The target was the proofreading thioesterase EntH from Citrobacter koseri.

Target sequence: MIWKRHLTLDELNATSLNTMVAHLAIVYTRLGDDVLEAEMPVDARTHQPFGLLHGGASAALAETLGSMAGYLMTRDGQCVVGTELNATHHRAVSQGKVRGVCQPLHLGRQSQSWEIVIFDEQGRRCCTCRLGTAVMG

Starting nanobody, numbered sequentially along the chain: EVQLVESGGGLVQPGGSLTLSCAASGFTSDNDAMAWYRQAPGKKRELVAYINKDGATYYMDSVKGRFTISRDNAKNSVYLQMNSLRAEDTAVYYCAKTVFPNGVGLFGRRDYWGQGTLVTVSS

Predicted complex (target, then binder):
Amino acid sequence: MIWKRHLTLDELNATSLNTMVAHLAIVYTRLGDDVLEAEMPVDARTHQPFGLLHGGASAALAETLGSMAGYLMTRDGQCVVGTELNATHHRAVSQGKVRGVCQPLHLGRQSQSWEIVIFDEQGRRCCTCRLGTAVMG
Amino acid sequence: EVQLVESGGGLVQPGGSLTLSCAASGFTSDNDAMAWYRQAPGKKRELVAYINKDGATYYMDSVKGRFTISRDNAKNSVYLQMNSLRAEDTAVYYCAKTVFPNGVGLFGRRDYWGQGTLVTVSS
Repeated sequence: MIWKRHLTLDELNATSLNTMVAHLAIVYTRLGDDVLEAEMPVDARTHQPFGLLHGGASAALAETLGSMAGYLMTRDGQCVVGTELNATHHRAVSQGKVRGVCQPLHLGRQSQSWEIVIFDEQGRRCCTCRLGTAVMG
Repeated sequence: EVQLVESGGGLVQPGGSLTLSCAASGFTSDNDAMAWYRQAPGKKRELVAYINKDGATYYMDSVKGRFTISRDNAKNSVYLQMNSLRAEDTAVYYCAKTVFPNGVGLFGRRDYWGQGTLVTVSS
């Protein structure tokens, strides 16, 4: 495993209480050796005005995954801050849920780069994101 | 000089109840969450219950409906009411406090731990 911090899914999901993450019903579902995954519903909580998954909701899922993954790569006394987020939307989703898959692109001492790919229930790529983070502390 | 002190552990029969208490002192930040963890012999420490500064709660599946976490911010204390206790609940229970950073855009946490209090559920 690449992670420097060893939190469980219960610990990750507990941090979402009474935040935007919980309002969007984002749930962390897998912490693998070099991957962090979460799911987000596609319904009234995440729809844009015309009934499709809001591009901003996809970006929020990506930011959530990349920030948590970035934190999991820090030592005691350190934290991360997001510096930039890029999102390219490929495919509309109108119902069900999406799955975000976060993996590292670069893990430096003071900066990190994360890829987050968002899939529909059929496994089709719906959004490709990059999150840059700075390590503070 | 931060300190977390647990109390309320002991021996109890299956089906019984206990209340654990934890008093926190020496902390300067109110941007926190408090939690109870447990560790059974030969097992990893696991999150039992978590309560954020606003009172929202999270429970592990095996204790939902049986355990209730609460906090008293005025006393800097957290409590775990344990009902319908089972043999598998036998463990050392640890109080934890998680402090979050107050800087703009910072994502992180720092955890502090008590010394633990033993709960034994024995028929």

All structures and binding outcomes below were computed, and none was measured.

## Candidate 1: position 104

The first change was V to P at position 104 of the binder's CDR3, where valine only grazed target V81. In the prediction, it appeared to boost binding slightly, and this candidate became the template, the best design so far and the base for further changes. P104 made the same marginal contact, so the contacts did not explain the gain.

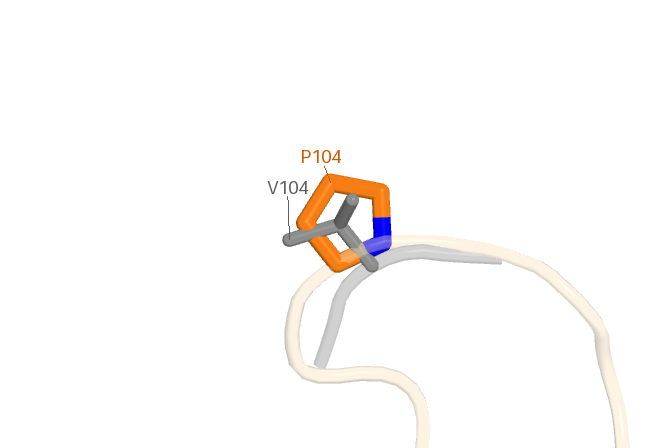
V to P at position 104, with the old side chain gray and the new one orange; target residues, blue in close-ups, were too distant to be drawn. In every panel, a dashed line is a polar contact in that particular model; the description keeps to bonds found in a majority of the models.

## Candidate 2: position 50

In CDR2, Y to S at position 50 replaced a ring that rested against target A14 and L17. With this change, predicted binding was far poorer, and the template stood. No reliable pose emerged. Serine was probably too small to cover this nonpolar patch.

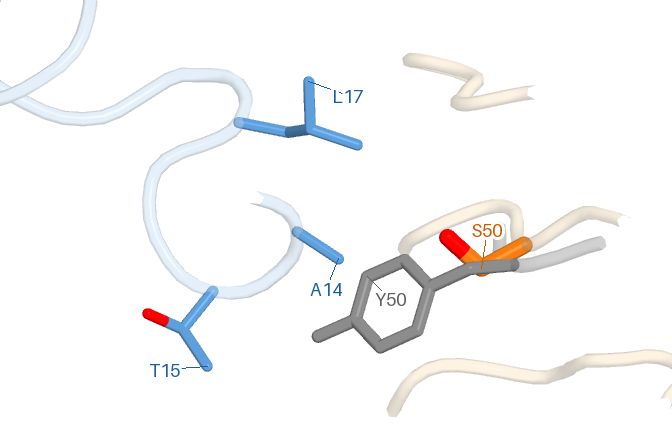
Y to S at position 50, with target A14, T15 and L17.

## Candidate 3: positions 107 and 109

This candidate combined F to T at position 107 with R to F at position 109, both in CDR3. F107 sat against target S67, M68, Y71 and V80 and shared a backbone hydrogen bond with V80, while R109 leaned on target Y71. The pair worsened modelled binding greatly and was set aside. The pose was uncertain, and this result alone could not divide the loss between the changes.

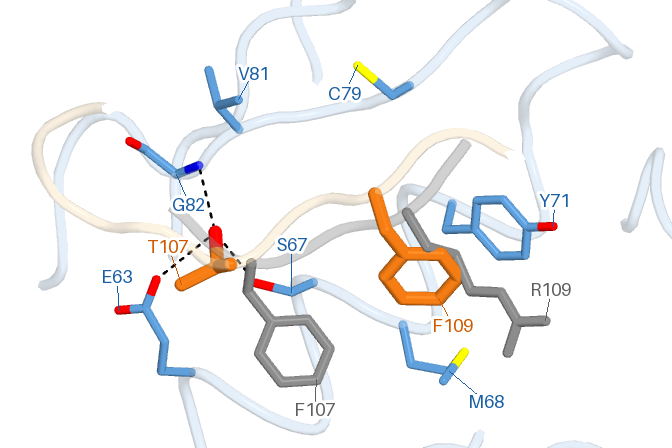
F to T at position 107 and R to F at position 109 near target S67, M68 and Y71, with the old binder overlaid on the new pose.

## Candidate 4: positions 58 and 109

Y to R at position 58, in CDR2, came with R to M at position 109. In the template, Y58 hydrogen-bonded to target D10 and lay against D10, A14 and L17, while binder R109 touched target Y71. Computed binding seemed much weaker than for the template, which was retained. The binder could not be placed with confidence, and either change might have been responsible.

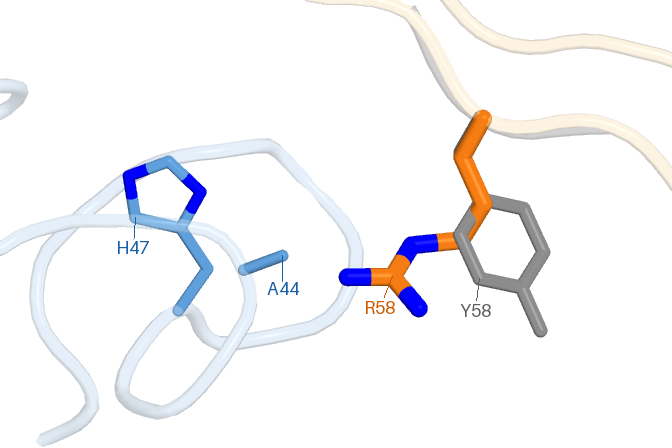
Y to R at position 58 near target A44 and H47, with the old binder overlaid on the new pose.

## Candidate 5: position 107

F to S at position 107 removed the ring nestled among target S67, M68, Y71 and V80. The variant was predicted to bind far worse and was dropped. It had no dependable pose. Serine could in principle have kept the backbone hydrogen bond to V80, so the loss pointed to the ring's hydrophobic packing.

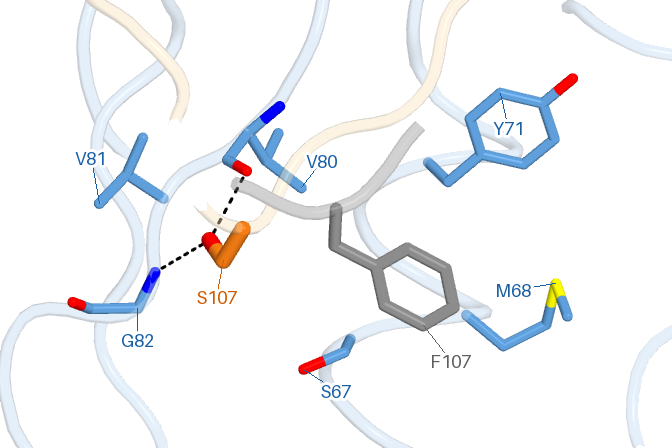
F to S at position 107, with target S67, M68, Y71 and V80 to G82.

## Candidate 6: position 107

F to T at position 107, now made alone, replaced the same ring beside target S67, M68, Y71 and V80. According to the model, binding decreased sharply, and the template kept F107. The pose was again unresolved. Threonine's extra methyl group apparently was no substitute for an aromatic ring, and this change could have sufficed to sink candidate 3.

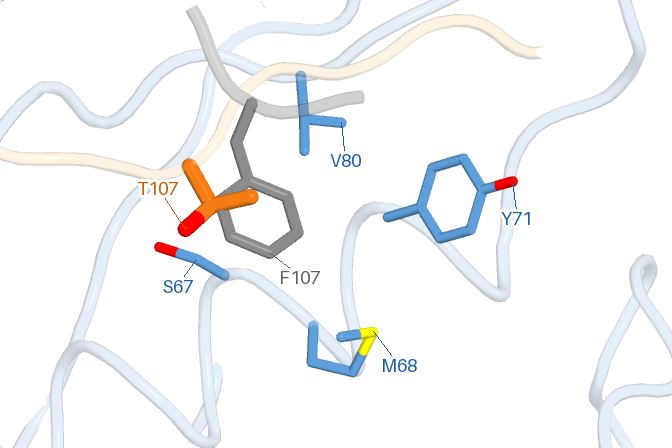
F to T at position 107, with target S67, M68, Y71 and V80.

## Candidate 7: positions 106 and 109

L to V at position 106 was paired with R to M at position 109. In CDR3, L106 had covered target C79 and M136, and R109 had met target Y71. The pair appeared to compromise predicted binding severely and was not kept. No trustworthy pose showed whether valine's shorter reach or the loss of arginine mattered more.

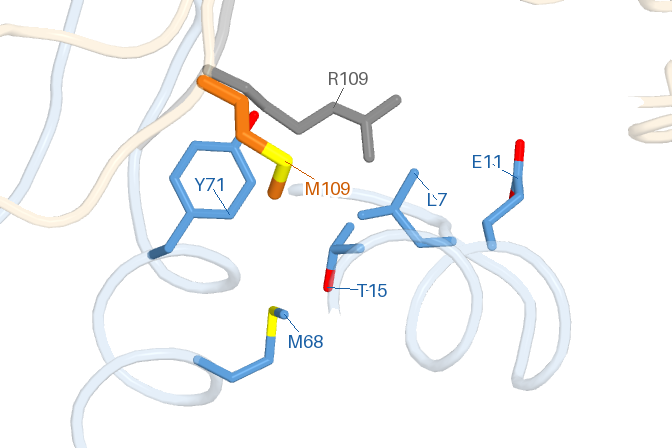
R to M at position 109, with target L7, E11, T15, M68 and Y71.

## Candidate 8: position 106

L to R at position 106 put a long, charged side chain where leucine met target C79 and M136. Binding was expected to be comparable, so the template stayed. R106 kept C79 but lost M136, and binder R110 gained a salt bridge with target D76. Arginine's hydrocarbon stem plausibly stood in for part of the leucine.

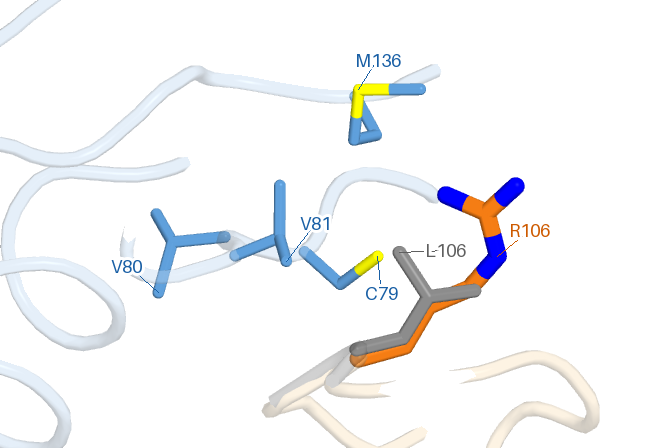
L to R at position 106, with target C79, V80, V81 and M136.

## Candidate 9: position 105

G to V at position 105 added a branched side chain where CDR3 skimmed target V80, V81 and G82. This worsened computed binding greatly, and glycine was retained. No pose could be assigned reliably. The loop may have needed glycine's small size or its unusual range of backbone angles.

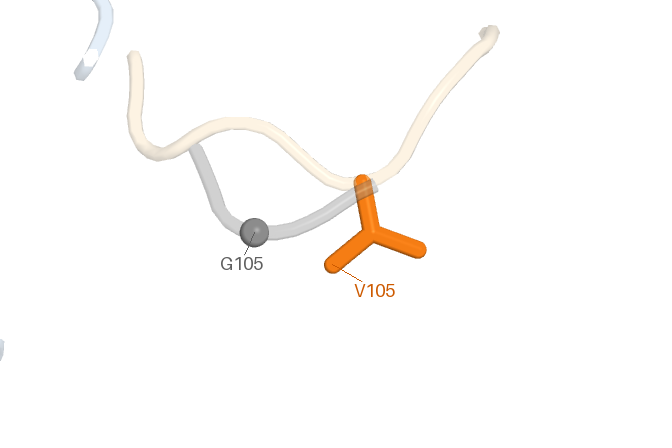
G to V at position 105, with the old binder overlaid on the new pose and no target residue near enough to draw.

## Candidate 10: position 56

In CDR2, A to G at position 56 removed a methyl group that lay against target L17 and N18. Predicted binding seemed weaker than for the template, which stayed in place. The pose was uncertain, but lost packing and a more flexible backbone were both plausible causes.

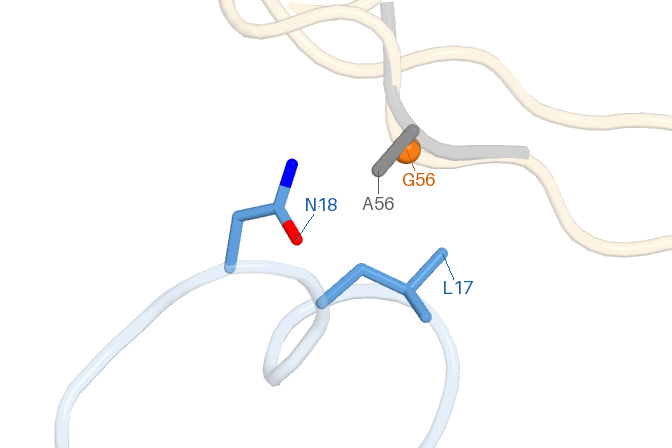
A to G at position 56, with target L17 and N18.

## Candidate 11: positions 105 and 107

G to L at position 105 accompanied F to T at position 107. The glycine had brushed target V80 to G82, and the phenylalanine had engaged target S67, M68, Y71 and V80. The variant bound far worse in the model and was discarded. It gave no convincing pose. Threonine at 107 had already caused a large loss alone, so little could be inferred about the leucine.

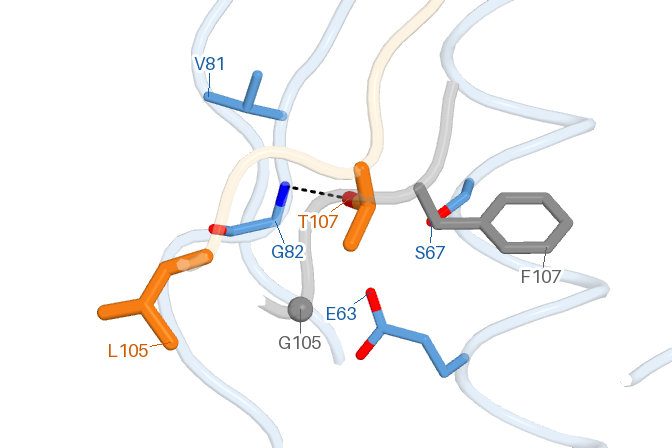
G to L at position 105 and F to T at position 107 near target E63, S67, V81 and G82, with the old binder overlaid on the new pose.

## Candidate 12: position 56

A to L at position 56 enlarged the side chain touching target L17 and N18. According to the model, binding was essentially unaffected, and the template kept alanine. L56 met the same two residues. Elsewhere, binder Y50 reached target T15, binder D54 hydrogen-bonded to target N18, and binder R110 to the backbone of target G77. These additions brought no net benefit, and a methyl group at 56 seemed sufficient.

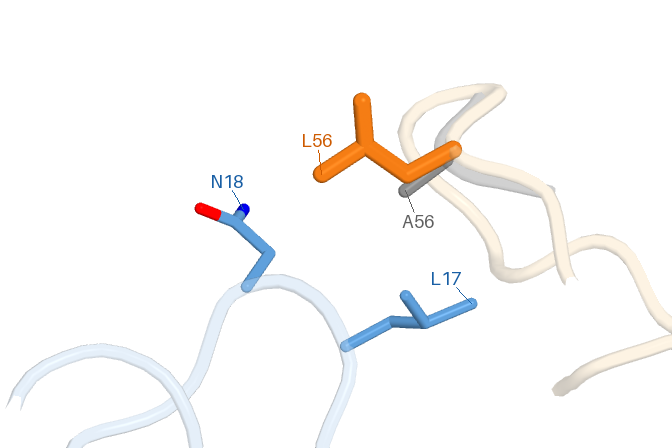
A to L at position 56, with target L17 and N18.

## Candidate 13: positions 98 and 106

This candidate joined T to F at position 98 with L to R at position 106, both in CDR3. T98 had no consistent contact with the target, while L106 lay on target C79 and M136. The pair appeared to boost predicted binding greatly and became the template.

F98 made no lasting target contact either, but R106 now spanned target C79, V81 and M136. Binder R109 gained a backbone hydrogen bond to target R5 and a hydrogen bond to target Y71, and binder R110 settled against target D76. Since R106 alone had been neutral, the gain seemed to require F98, by itself or together with R106. The ring may have helped shape the loop.

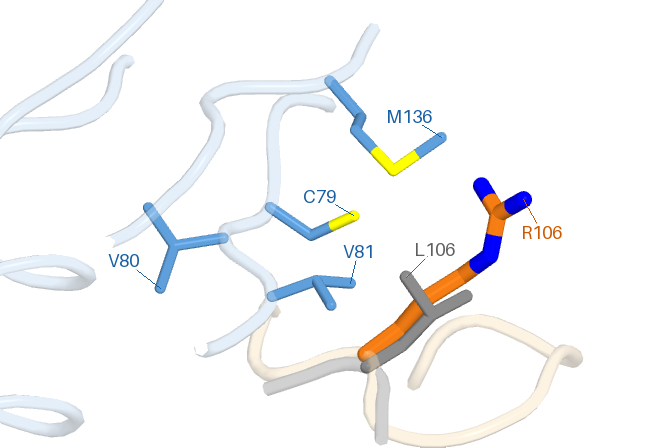
L to R at position 106, with target C79, V80, V81 and M136.

## Candidate 14: position 101

P to I at position 101 replaced a CDR3 proline that scarcely reached target C79. With this change, predicted binding was better, and the candidate became the template. I101 lay along target G77, Q78 and C79. Binder R109 traded its backbone hydrogen bond to target R5 for one between its own backbone and that of target G77. The larger side chain probably covered this surface better, and removing proline may have let the loop adjust.

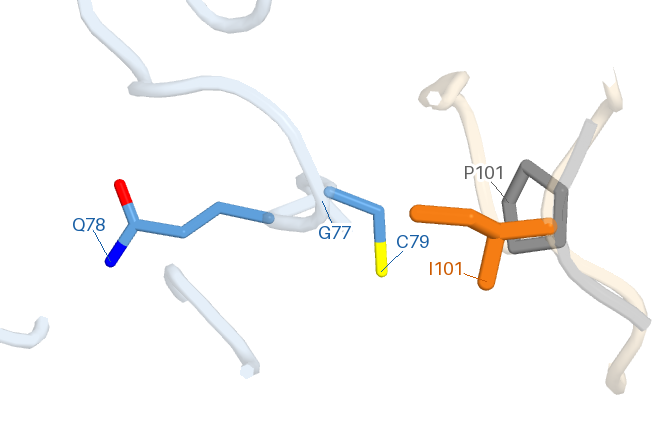
P to I at position 101, with target G77, Q78 and C79.

## Candidate 15: positions 105 and 111

G to M at position 105 came with D to H at position 111, also in CDR3. G105 lightly touched target V80 to G82. D111 made a backbone hydrogen bond to target D76, with their negative charges close together. The pair worsened modelled binding and was not carried forward.

M105 only grazed target V80 and V81, while H111 kept the hydrogen bond without the like-charge pairing. Candidate 9 made the loss of glycine a likely cause, although neither change was tested alone.

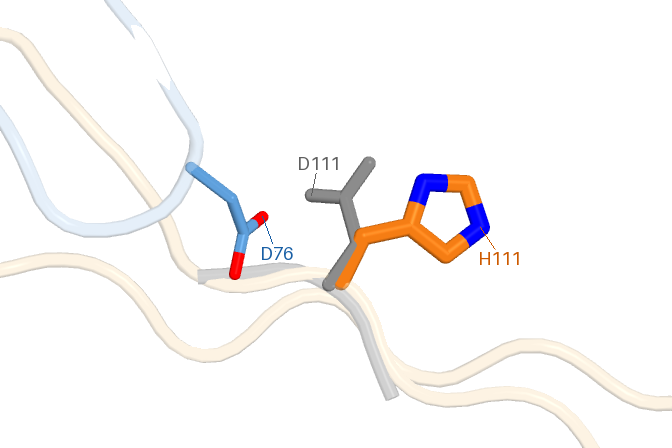
D to H at position 111, with target D76.

## Candidate 16: positions 58 and 101

Y to R at position 58 was combined with I to P at position 101. Y58 had hydrogen-bonded to target D10 and contacted D10, N13 and A14, while binder I101 had covered target G77 to C79. Computed binding seemed weaker than for the template, which was retained.

R58 formed a salt bridge with target D10 and still met N13 and A14, but P101 reached only target C79. Binder Y50 lost its packing with target L17, binder F107 lost its packing with target V80, and the backbone bond of binder R109 returned from target G77 to R5. Undoing the earlier gain at 101 could have explained the decline, leaving the salt bridge's value unknown.

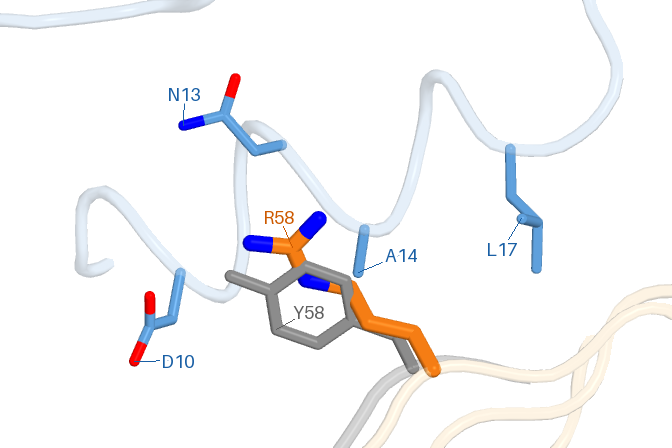
Y to R at position 58, with target D10, N13, A14 and L17.

## Candidate 17: positions 50 and 109

Y to H at position 50 was paired with R to Y at position 109. Y50 rested on target A14 and L17. R109 lay against target Y71, hydrogen-bonded to it, and shared a backbone bond with target G77. The variant was predicted to bind worse and was dropped.

H50 kept only target A14. Y109 still met target Y71, with a backbone hydrogen bond to it, but no longer bonded to G77. Binder I101 also lost target G77, and binder D111 lost its bond to target D76, although binder D54 gained packing and a hydrogen bond with target N18. Either the smaller ring at 50 or a disturbed CDR3 could have been responsible.

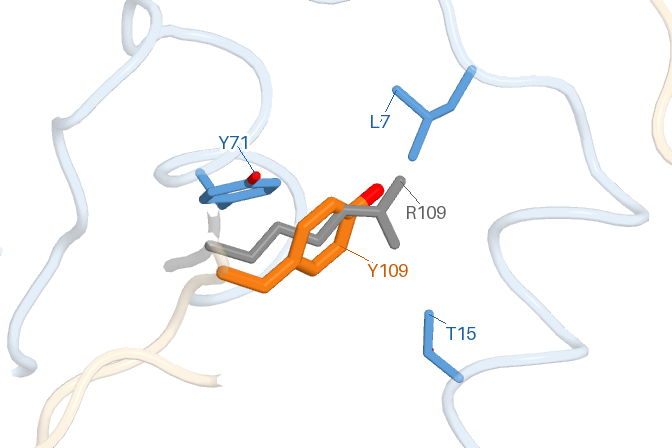
R to Y at position 109, with target L7, T15 and Y71.

## The final design and the target's preferences

The best design was candidate 14: EVQLVESGGGLVQPGGSLTLSCAASGFTSDNDAMAWYRQAPGKKRELVAYINKDGATYYMDSVKGRFTISRDNAKNSVYLQMNSLRAEDTAVYYCAKFVFINGPGRFGRRDYWGQGTLVTVSS

It carried T to F at position 98, P to I at position 101, V to P at position 104 and L to R at position 106. It was predicted to bind far better than the starting nanobody, with a confidently modelled interface.

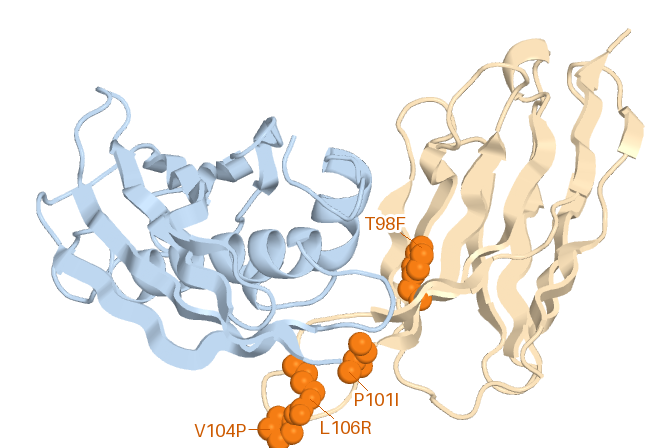
The whole final complex, with the target pale blue, the binder pale orange and the side chains that differed from the start as orange spheres.

The predictions favored a binder that engaged two target surfaces. On the first, target D10 to N18, framework Y37 and L47 met the acidic start of the stretch, and binder N52 hydrogen-bonded to the backbone of target L17; none of these three was varied. Tyrosine was favored at binder position 50, and a nonpolar side chain, alanine or leucine, at 56. Y58 also contacted this surface but was never changed alone.

On the second, target S67 to V81, the predictions favored the aromatic ring of binder F107, glycine at 105 and hydrophobic isoleucine at 101. Position 106 accepted leucine or arginine, and the large gain came with R106 and F98 together, while proline at 104 helped slightly. Binder R110 paired with target D76, and R109 linked target Y71 and G77. Every candidate lacking R109 fared worse, though each also carried another change.

The changes to avoid, in these predictions, were small polar residues at 50 or 107, added bulk at 105, glycine at 56 and a return to proline at 101.